# A nanobody against a bacterial DUF167 domain

Target, a bacterial DUF167 domain-containing protein: MLTIKVKVLTNTKEESIEQLSSGEYKIKTRSKPISGDANCSVIRIISKHFKVKERDISIKIGQRSNSKIVQIEDGIEK

Starting nanobody (VHH): DVQLQASGGGSVQAGGSLRLSCVASQNPSIFPLMGWYRQVPGSQRERVALIIDDSASYAGSVEGRFTISRDNAKNSIYLQMNNLKPEDSAVYYCRAVNGKVYWGQGTQVTVSS

Predicted complex (target, then binder):
């Protein structure tokens, strides 16, 4: 599985993802800060950007933080 | 539909090097997530290396010895395998993800002592 670092800016007018450096991304979400909606939105944005299923994305560290460690699984157990 | 063609396998002595190639042949679309996997008969396929954009992740057993890279212009990924060991012997498969999972056919790597 692959690990990325994500910096989240909540409560924005537009949603986006941009790469800051190797393995590090900035995500803007309309969702409110530190909520289940924000985490779900982060997963959805990552899923769309990398074209991976949401079920293969998990937030391992920082569920209640704007600085998150996210794992992306490869689905090999199929 | 997408076809992945893996090549570059062969037989080498321990300590040797090989470079595997995987080409997506049907569509020039970029796959954000690609990787190399390997399988020994009787075992499950194991992840060797993943690449997402320009970030790579490796299995602990190959870190420092293997390097995954990509060339988006050629729609290809590569696996440079250095300091090969007999336990690296396996069929190597490339994999790409774009909403669906695509596998290459596999290329045999055999490392003899």
């Amino acid at each position: 599985m692959l690990t990325i670092k994500v910096k989240v800016l909540t409560n924005t007018k537009e949603e986006s993802i941009e790469q800051l450096s190797s393995g590090e991304y900035k995500i803007k979400t309309r969702s409110k800060p530190i909520s289940g909606d924000a985490n779900c939105s982060v997963i959805r944005i990552i899923s769309k950007h990398f074209k991976v299923k949401e079920r293969d994305i998990s937030i391992k560290i920082g569920q209640r933080s704007n600085s998150k460690i996210v794992q992306i699984e490869d689905g090999i157990e199929k | 539909d997408v076809q992945l063609q893996a090549s570059g396998g062969g037989s080498v002595q321990a300590g040797g090097s090989l470079r595997l190639s995987c080409v997506a042949s049907q569509n020039p679309s970029i796959f954000p997530l690609m990787g190399w996997y390997r399988q020994v008969p009787g075992s499950q396929r194991e992840r060797v290396a993943l690449i997402i954009d320009d970030s790579a992740s490796y299995a602990g057993s190959v870190e420092g010895r293997f390097t995954i890279s990509r060339d988006n212009a050629k729609n290809s990924i590569y696996l440079q395998m250095n300091n090969l060991k007999p336990e690296d012997s396996a069929v190597y498969y490339c994999r790409a993800v774009n909403g669906k999972v695509y596998w290459g056919q596999g290329t045999q790597v055999t490392v003899s002592s």

Residues are numbered sequentially along each chain, not by an antibody scheme. All structures and binding outcomes here came from computational prediction, and none was measured in an experiment.

## The site

The nanobody covered the target's N-terminal strand, the region from Q19 to Y25, the end of a helix around F50, and the C-terminal loop around D74. At the start, CDR2 lay against target M1, L2 and F50 and hydrogen-bonded to target Q19 and Y25. CDR1 met target F50 and K51, and CDR3 met target K51 and V52. Binder Y37, R47 and R95 converged on target D74.

Each step made one edit to the template, meaning the best design up to that point, and was compared with it.

## The D74 loop and the helix

Step 1 evaluated L50W in CDR2, and the resulting nanobody was predicted to bind about as tightly as the template. The leucine had rested on target M1 and L2. Tryptophan kept L2, gave up M1 and reached target I72, E73 and D74. There was evidently room for a large ring, but the exchange of contacts brought no clear gain, and the leucine stayed.

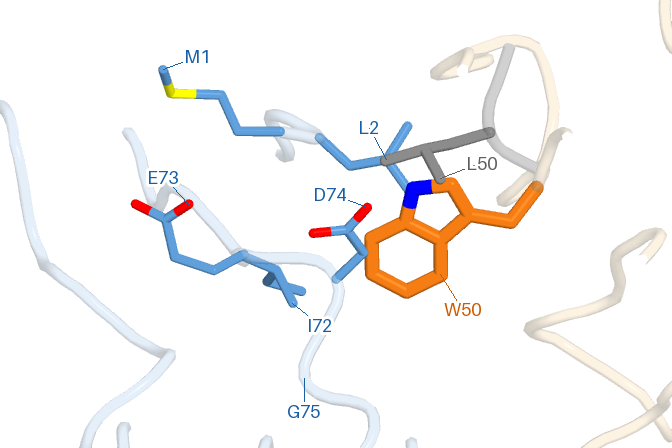
Binder L50W near target M1, L2 and I72 to G75, with the old side chain in gray, the new one in orange and target residues in blue. The close-ups each come from a single predicted structure, whose polar contacts are dashed; the text follows the consensus of the predictions, so the two can differ.

In step 2, the effect of R95K in CDR3 was to improve predicted binding. Arginine had lain against target D74 and hydrogen-bonded to its backbone. Lysine did the same, while adding a salt bridge to D74 and a hydrogen bond to the backbone of target G75. Elsewhere, binder L33 settled against target D74 and binder R47 paired with target E73. Both residues are positive, so the advantage was probably geometric, with the compact amine fitting this acidic loop better than the broad guanidinium. R95K entered the template.

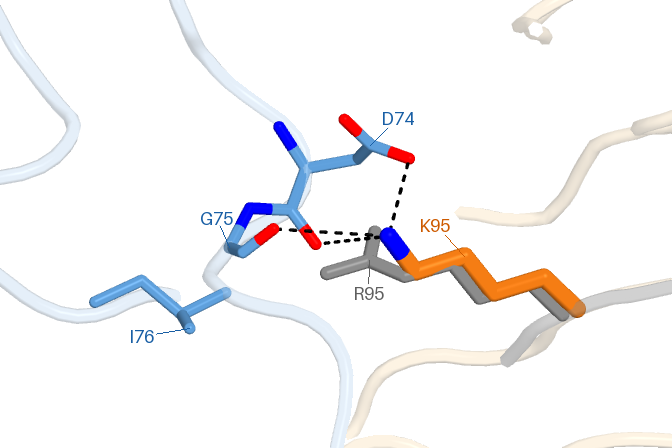
Binder R95K beside target D74, G75 and I76.

In step 3, P32A in CDR1 left predicted binding essentially unchanged. Proline and alanine each leaned on target F50, suggesting that a small nonpolar side chain was enough for that contact. The template kept its proline.

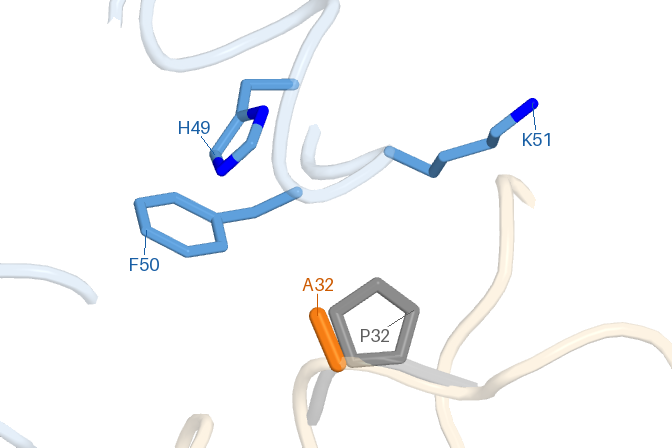
Binder P32A beside target H49, F50 and K51.

## The CDR2 turn

Step 4 tested D53S, which came out behind the template in the prediction. The aspartate had hydrogen-bonded to target Y25. The serine variant could not be placed on the target with confidence, so its contacts were unknown. Serine is shorter and uncharged, and may have been a poor substitute for a carboxylate accepting a bond from the tyrosine hydroxyl. D53 was retained.

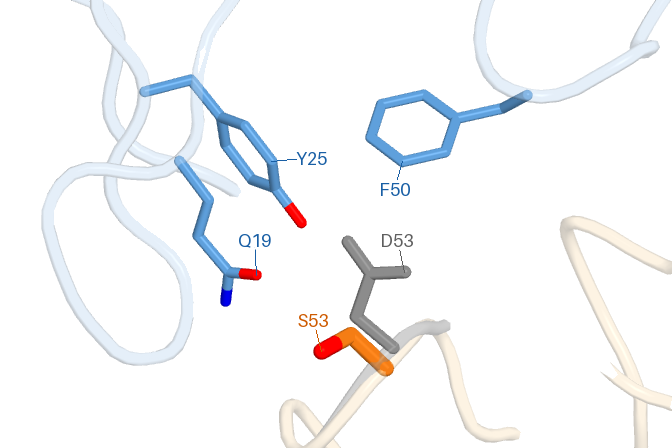
Binder D53S, laid onto the template's pose, near target Q19, Y25 and F50.

Step 5 evaluated S55G, and the result was predicted to be a far looser binder than the template. Serine had only grazed target L2, T3, S22 and G23, yet no reliable binding arrangement emerged with glycine. Such light contacts did not explain so large a loss. Glycine allows many more backbone conformations and may have loosened the turn. The edit was dropped.

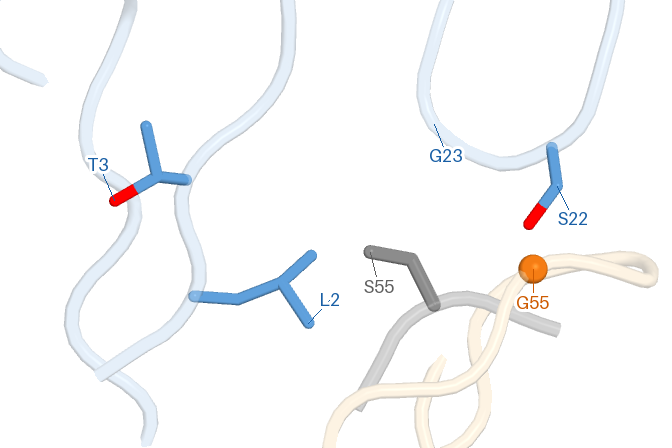
Binder S55G near target L2, T3, S22 and G23.

In step 6, what S55E did to predicted binding was reduce it. Where serine had merely brushed the surface, glutamate hydrogen-bonded to target S22 and lay against target G23. Added contact was therefore no guarantee of improvement. One possible cost was placing another negative charge directly after binder D53 and D54. The template kept S55.

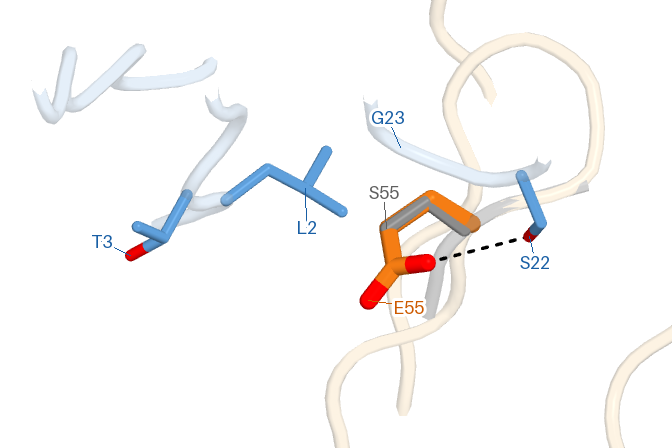
Binder S55E near target L2, T3, S22 and G23.

## The helix end and the surface around Y25

In step 7, G99E in CDR3 made no real difference to computed binding. Glycine had formed a backbone-to-backbone hydrogen bond with target K51. Glutamate scarcely reached that lysine and made no salt bridge, despite the opposite charges.

The nanobody also shifted on the target. Binder P32 gained target H49, and binder L33 moved from target D74 to F50. Binder D53 took over the bond to target Q19 from D54, while binder L50 lost target M1. Gains and losses appeared to cancel, and G99 stayed.

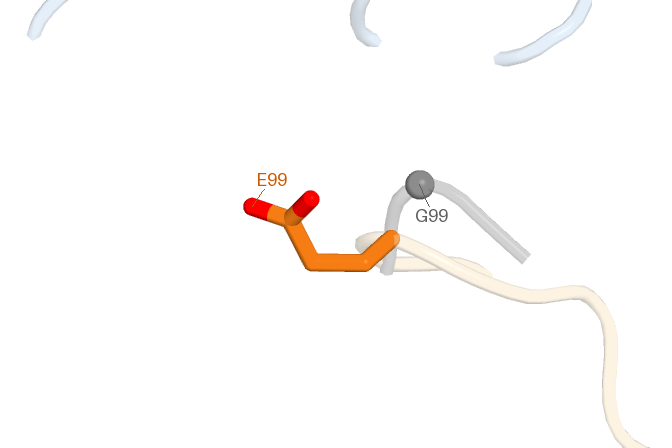
Binder G99E, with the old binder laid onto the new pose and no target residue close enough to be drawn.

Step 8 tested I52V in CDR2, which was predicted to fall far behind the template. Isoleucine had packed against target L2 and F50, joining the N-terminal strand and the helix in a hydrophobic cluster. The valine variant gave no trustworthy model of the complex. Valine is also nonpolar and β-branched but has one carbon fewer, so the likely reading was that this patch needed isoleucine's full reach. I52 was kept.

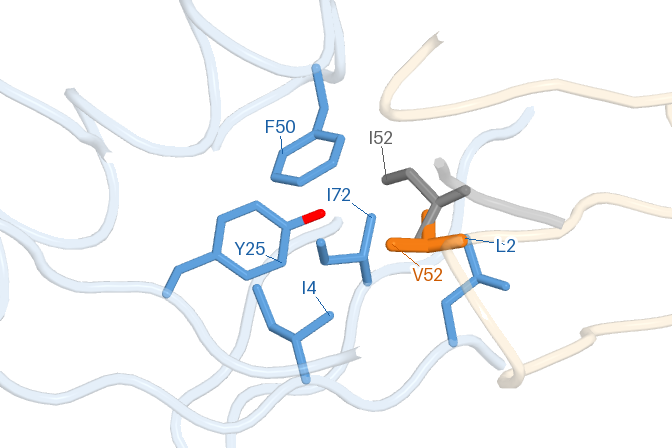
Binder I52V among target L2, I4, Y25, F50 and I72.

Step 9 evaluated D53N, and this nanobody was expected to bind far more loosely than the template. With asparagine in place of the aspartate that bonded to target Y25, the docking again became uncertain. Asparagine nearly matches aspartate in shape but is neutral, and it swaps an accepting oxygen for a donating NH2. Together with D53S, this pointed to a need for the carboxylate itself, though it did not explain why asparagine fared worse than serine. The aspartate stayed.

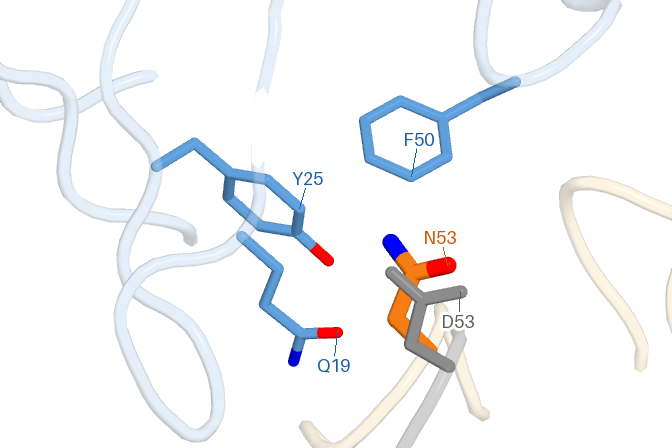
Binder D53N, laid onto the template's pose, near target Q19, Y25 and F50.

In step 10, the effect of D54G in CDR2 was to reduce predicted binding sharply. The aspartate had hydrogen-bonded to target Q19 and S22 and sat against S22. The glycine variant found no dependable position on the target. Losing those bonds and making the turn more flexible could both have contributed, and this edit could not separate them. It was not carried forward.

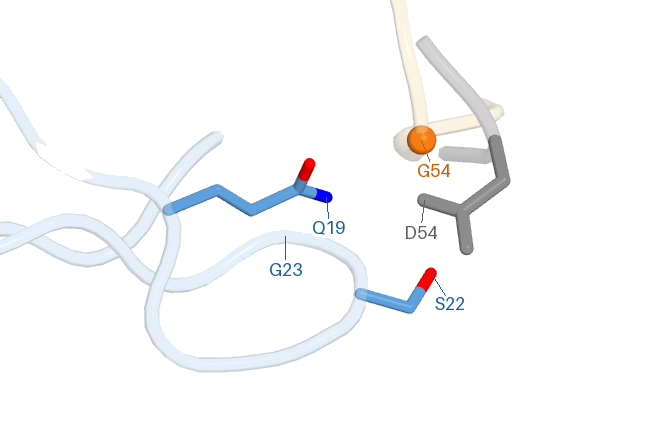
Binder D54G near target Q19, S22 and G23.

## CDR3 beside the target's C-terminal tail

In step 11, V101T weakened predicted binding. Valine had been only in glancing contact with target D74, and threonine made no lasting contact with the target. Binder L33 also came off target D74, and binder R47 lost its salt bridge to target E73. Threonine has valine's shape with a hydroxyl in place of a methyl, so the added polarity may have unsettled nearby packing. V101 remained.

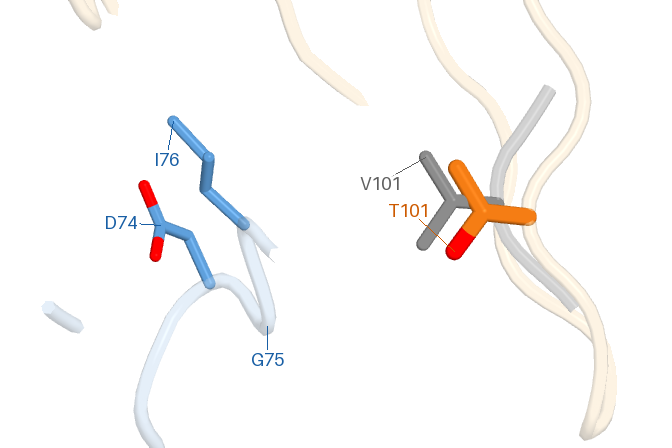
Binder V101T near target D74, G75 and I76.

Step 12 tested V101L, which came out level with the template in the prediction. The longer leucine lay along target G75, I76 and E77, where valine had just skimmed D74. That extra surface brought no clear benefit, perhaps because a chain's tail is often mobile. Both results at this position fitted a preference for a nonpolar side chain, with some freedom in size. The template kept valine.

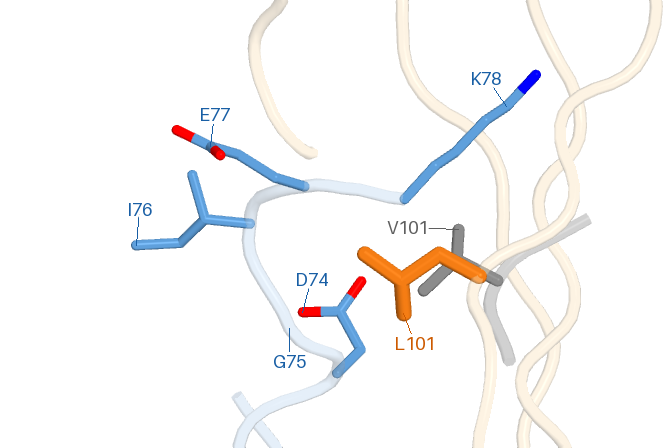
Binder V101L beside the target's tail, from D74 to K78.

## CDR1 and CDR2 along the strands and helix

Step 13 evaluated S55R, and the resulting nanobody was predicted to bind more tightly than the template. In place of serine's faint contacts, arginine lay against target L2 and G23 and hydrogen-bonded to the backbone of target T3. Its long chain could reach the strand, and its positive charge may have suited the acidic turn. That reading also fitted the losses with glycine, which has no reach, and glutamate, which has the opposite charge.

The nanobody moved as well, so the gain may not have been purely local. Binder P32 gained target H49, binder L33 went from target D74 to F50, and binder L50 left target M1. Binder R47 now rested against target D74 without its salt bridge. S55R joined R95K in the template.

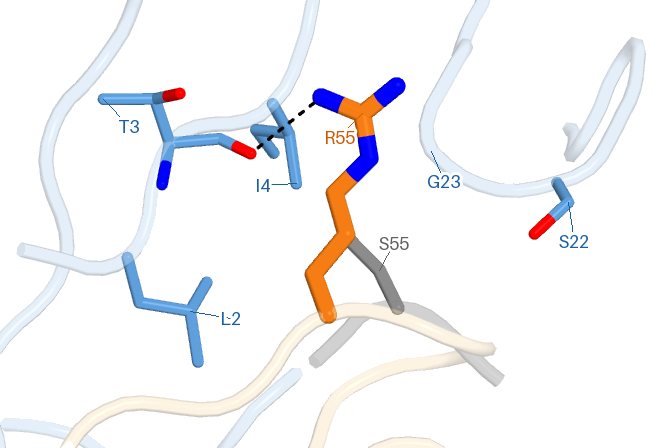
Binder S55R near target L2, T3, I4, S22 and G23.

In step 14, what P32A did on this template was improve predicted binding. Proline and alanine both lay against target H49 and F50, so the contacts did not explain the gain. The same edit had been neutral in step 3, before S55R shifted the nanobody. A smaller, less constrained residue may have fitted the helix better in the new orientation. P32A was added to the template.

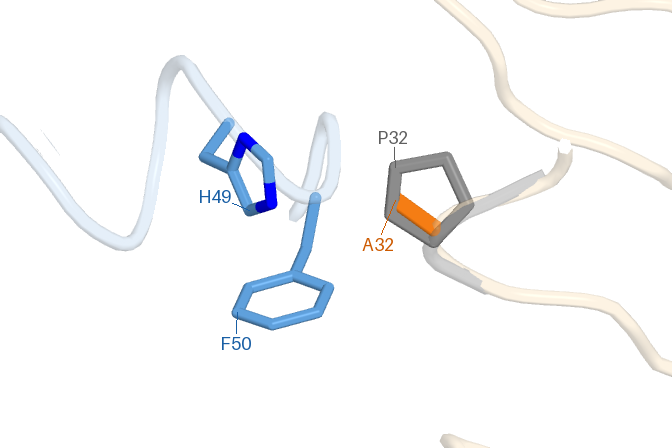
Binder P32A against target H49 and F50.

In step 15, L50H greatly weakened predicted binding. Leucine by now rested on target E73 and D74. Histidine kept these, added target L2 and hydrogen-bonded to the backbone of target I72, while binder Q44 lost target I76 and binder S57 lost target M1. Size seemed an unlikely cause, since tryptophan had been tolerated on the starting design. More plausibly, a polar ring was costly to bury beside target L2 and I72. L50 stayed.

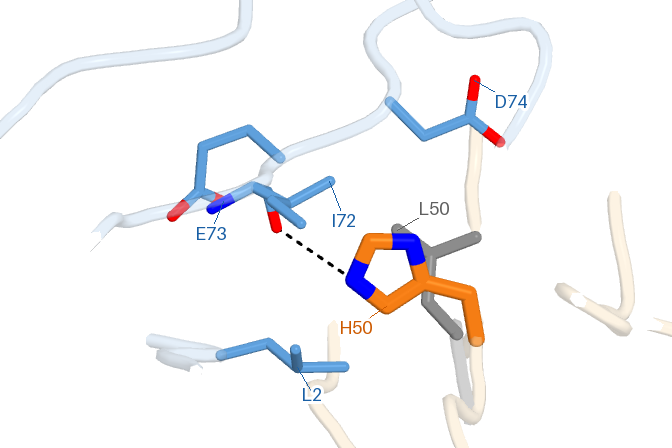
Binder L50H among target L2, I72, E73 and D74.

Step 16 tested L50I, which was computed to be about level with the template. Isoleucine kept leucine's contacts with target E73 and D74 and added target L2, while binder S57 lost target M1. Histidine had caused that same loss, so it was unlikely to account for step 15 alone. The position appeared to accept varied hydrophobic shapes, and the template kept leucine.

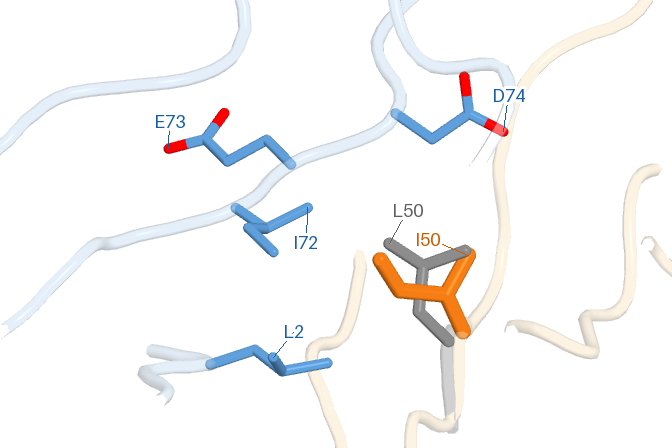
Binder L50I among target L2, I72, E73 and D74.

## What the target wants from a binder

The best design carried R95K, S55R and P32A. It was predicted to bind far better than the starting nanobody, though its modelled interface was only moderately confident.

Final nanobody: DVQLQASGGGSVQAGGSLRLSCVASQNPSIFALMGWYRQVPGSQRERVALIIDDRASYAGSVEGRFTISRDNAKNSIYLQMNNLKPEDSAVYYCKAVNGKVYWGQGTQVTVSS

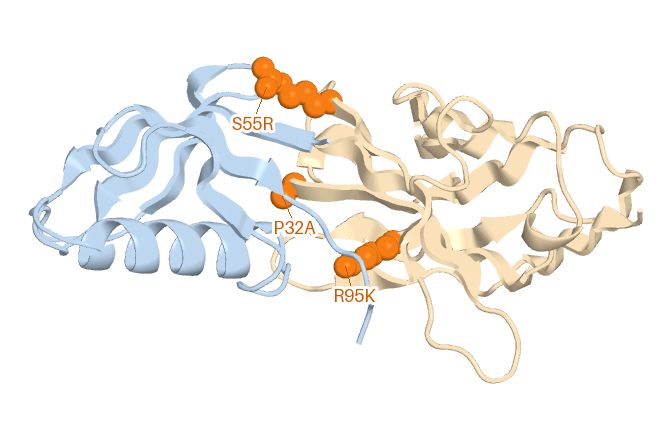
The whole final complex, with the target in pale blue, the binder in pale orange and the side chains that differ from the start as orange spheres.

The predictions placed much of the interface on CDR2. They favored isoleucine at binder position 52, against target L2, F50 and I72, and aspartates at 53 and 54, bonding to the target's Q19 to Y25 region. At 55 they favored arginine, reaching the backbone of target T3. Beyond CDR2, they preferred lysine at 95 to pair with target D74, alongside binder Y37 and R47. Alanine at 32 suited target H49 and F50, but showed an advantage only once R55 was present.

Binder positions 50 and 101 were best kept hydrophobic, with no predicted reward for extra bulk, and glutamate at 99 offered nothing over glycine. The predictions argued against shortening I52, neutralizing D53, placing glycine at 54 or 55, adding an acid at 55, and introducing histidine at 50 or threonine at 101.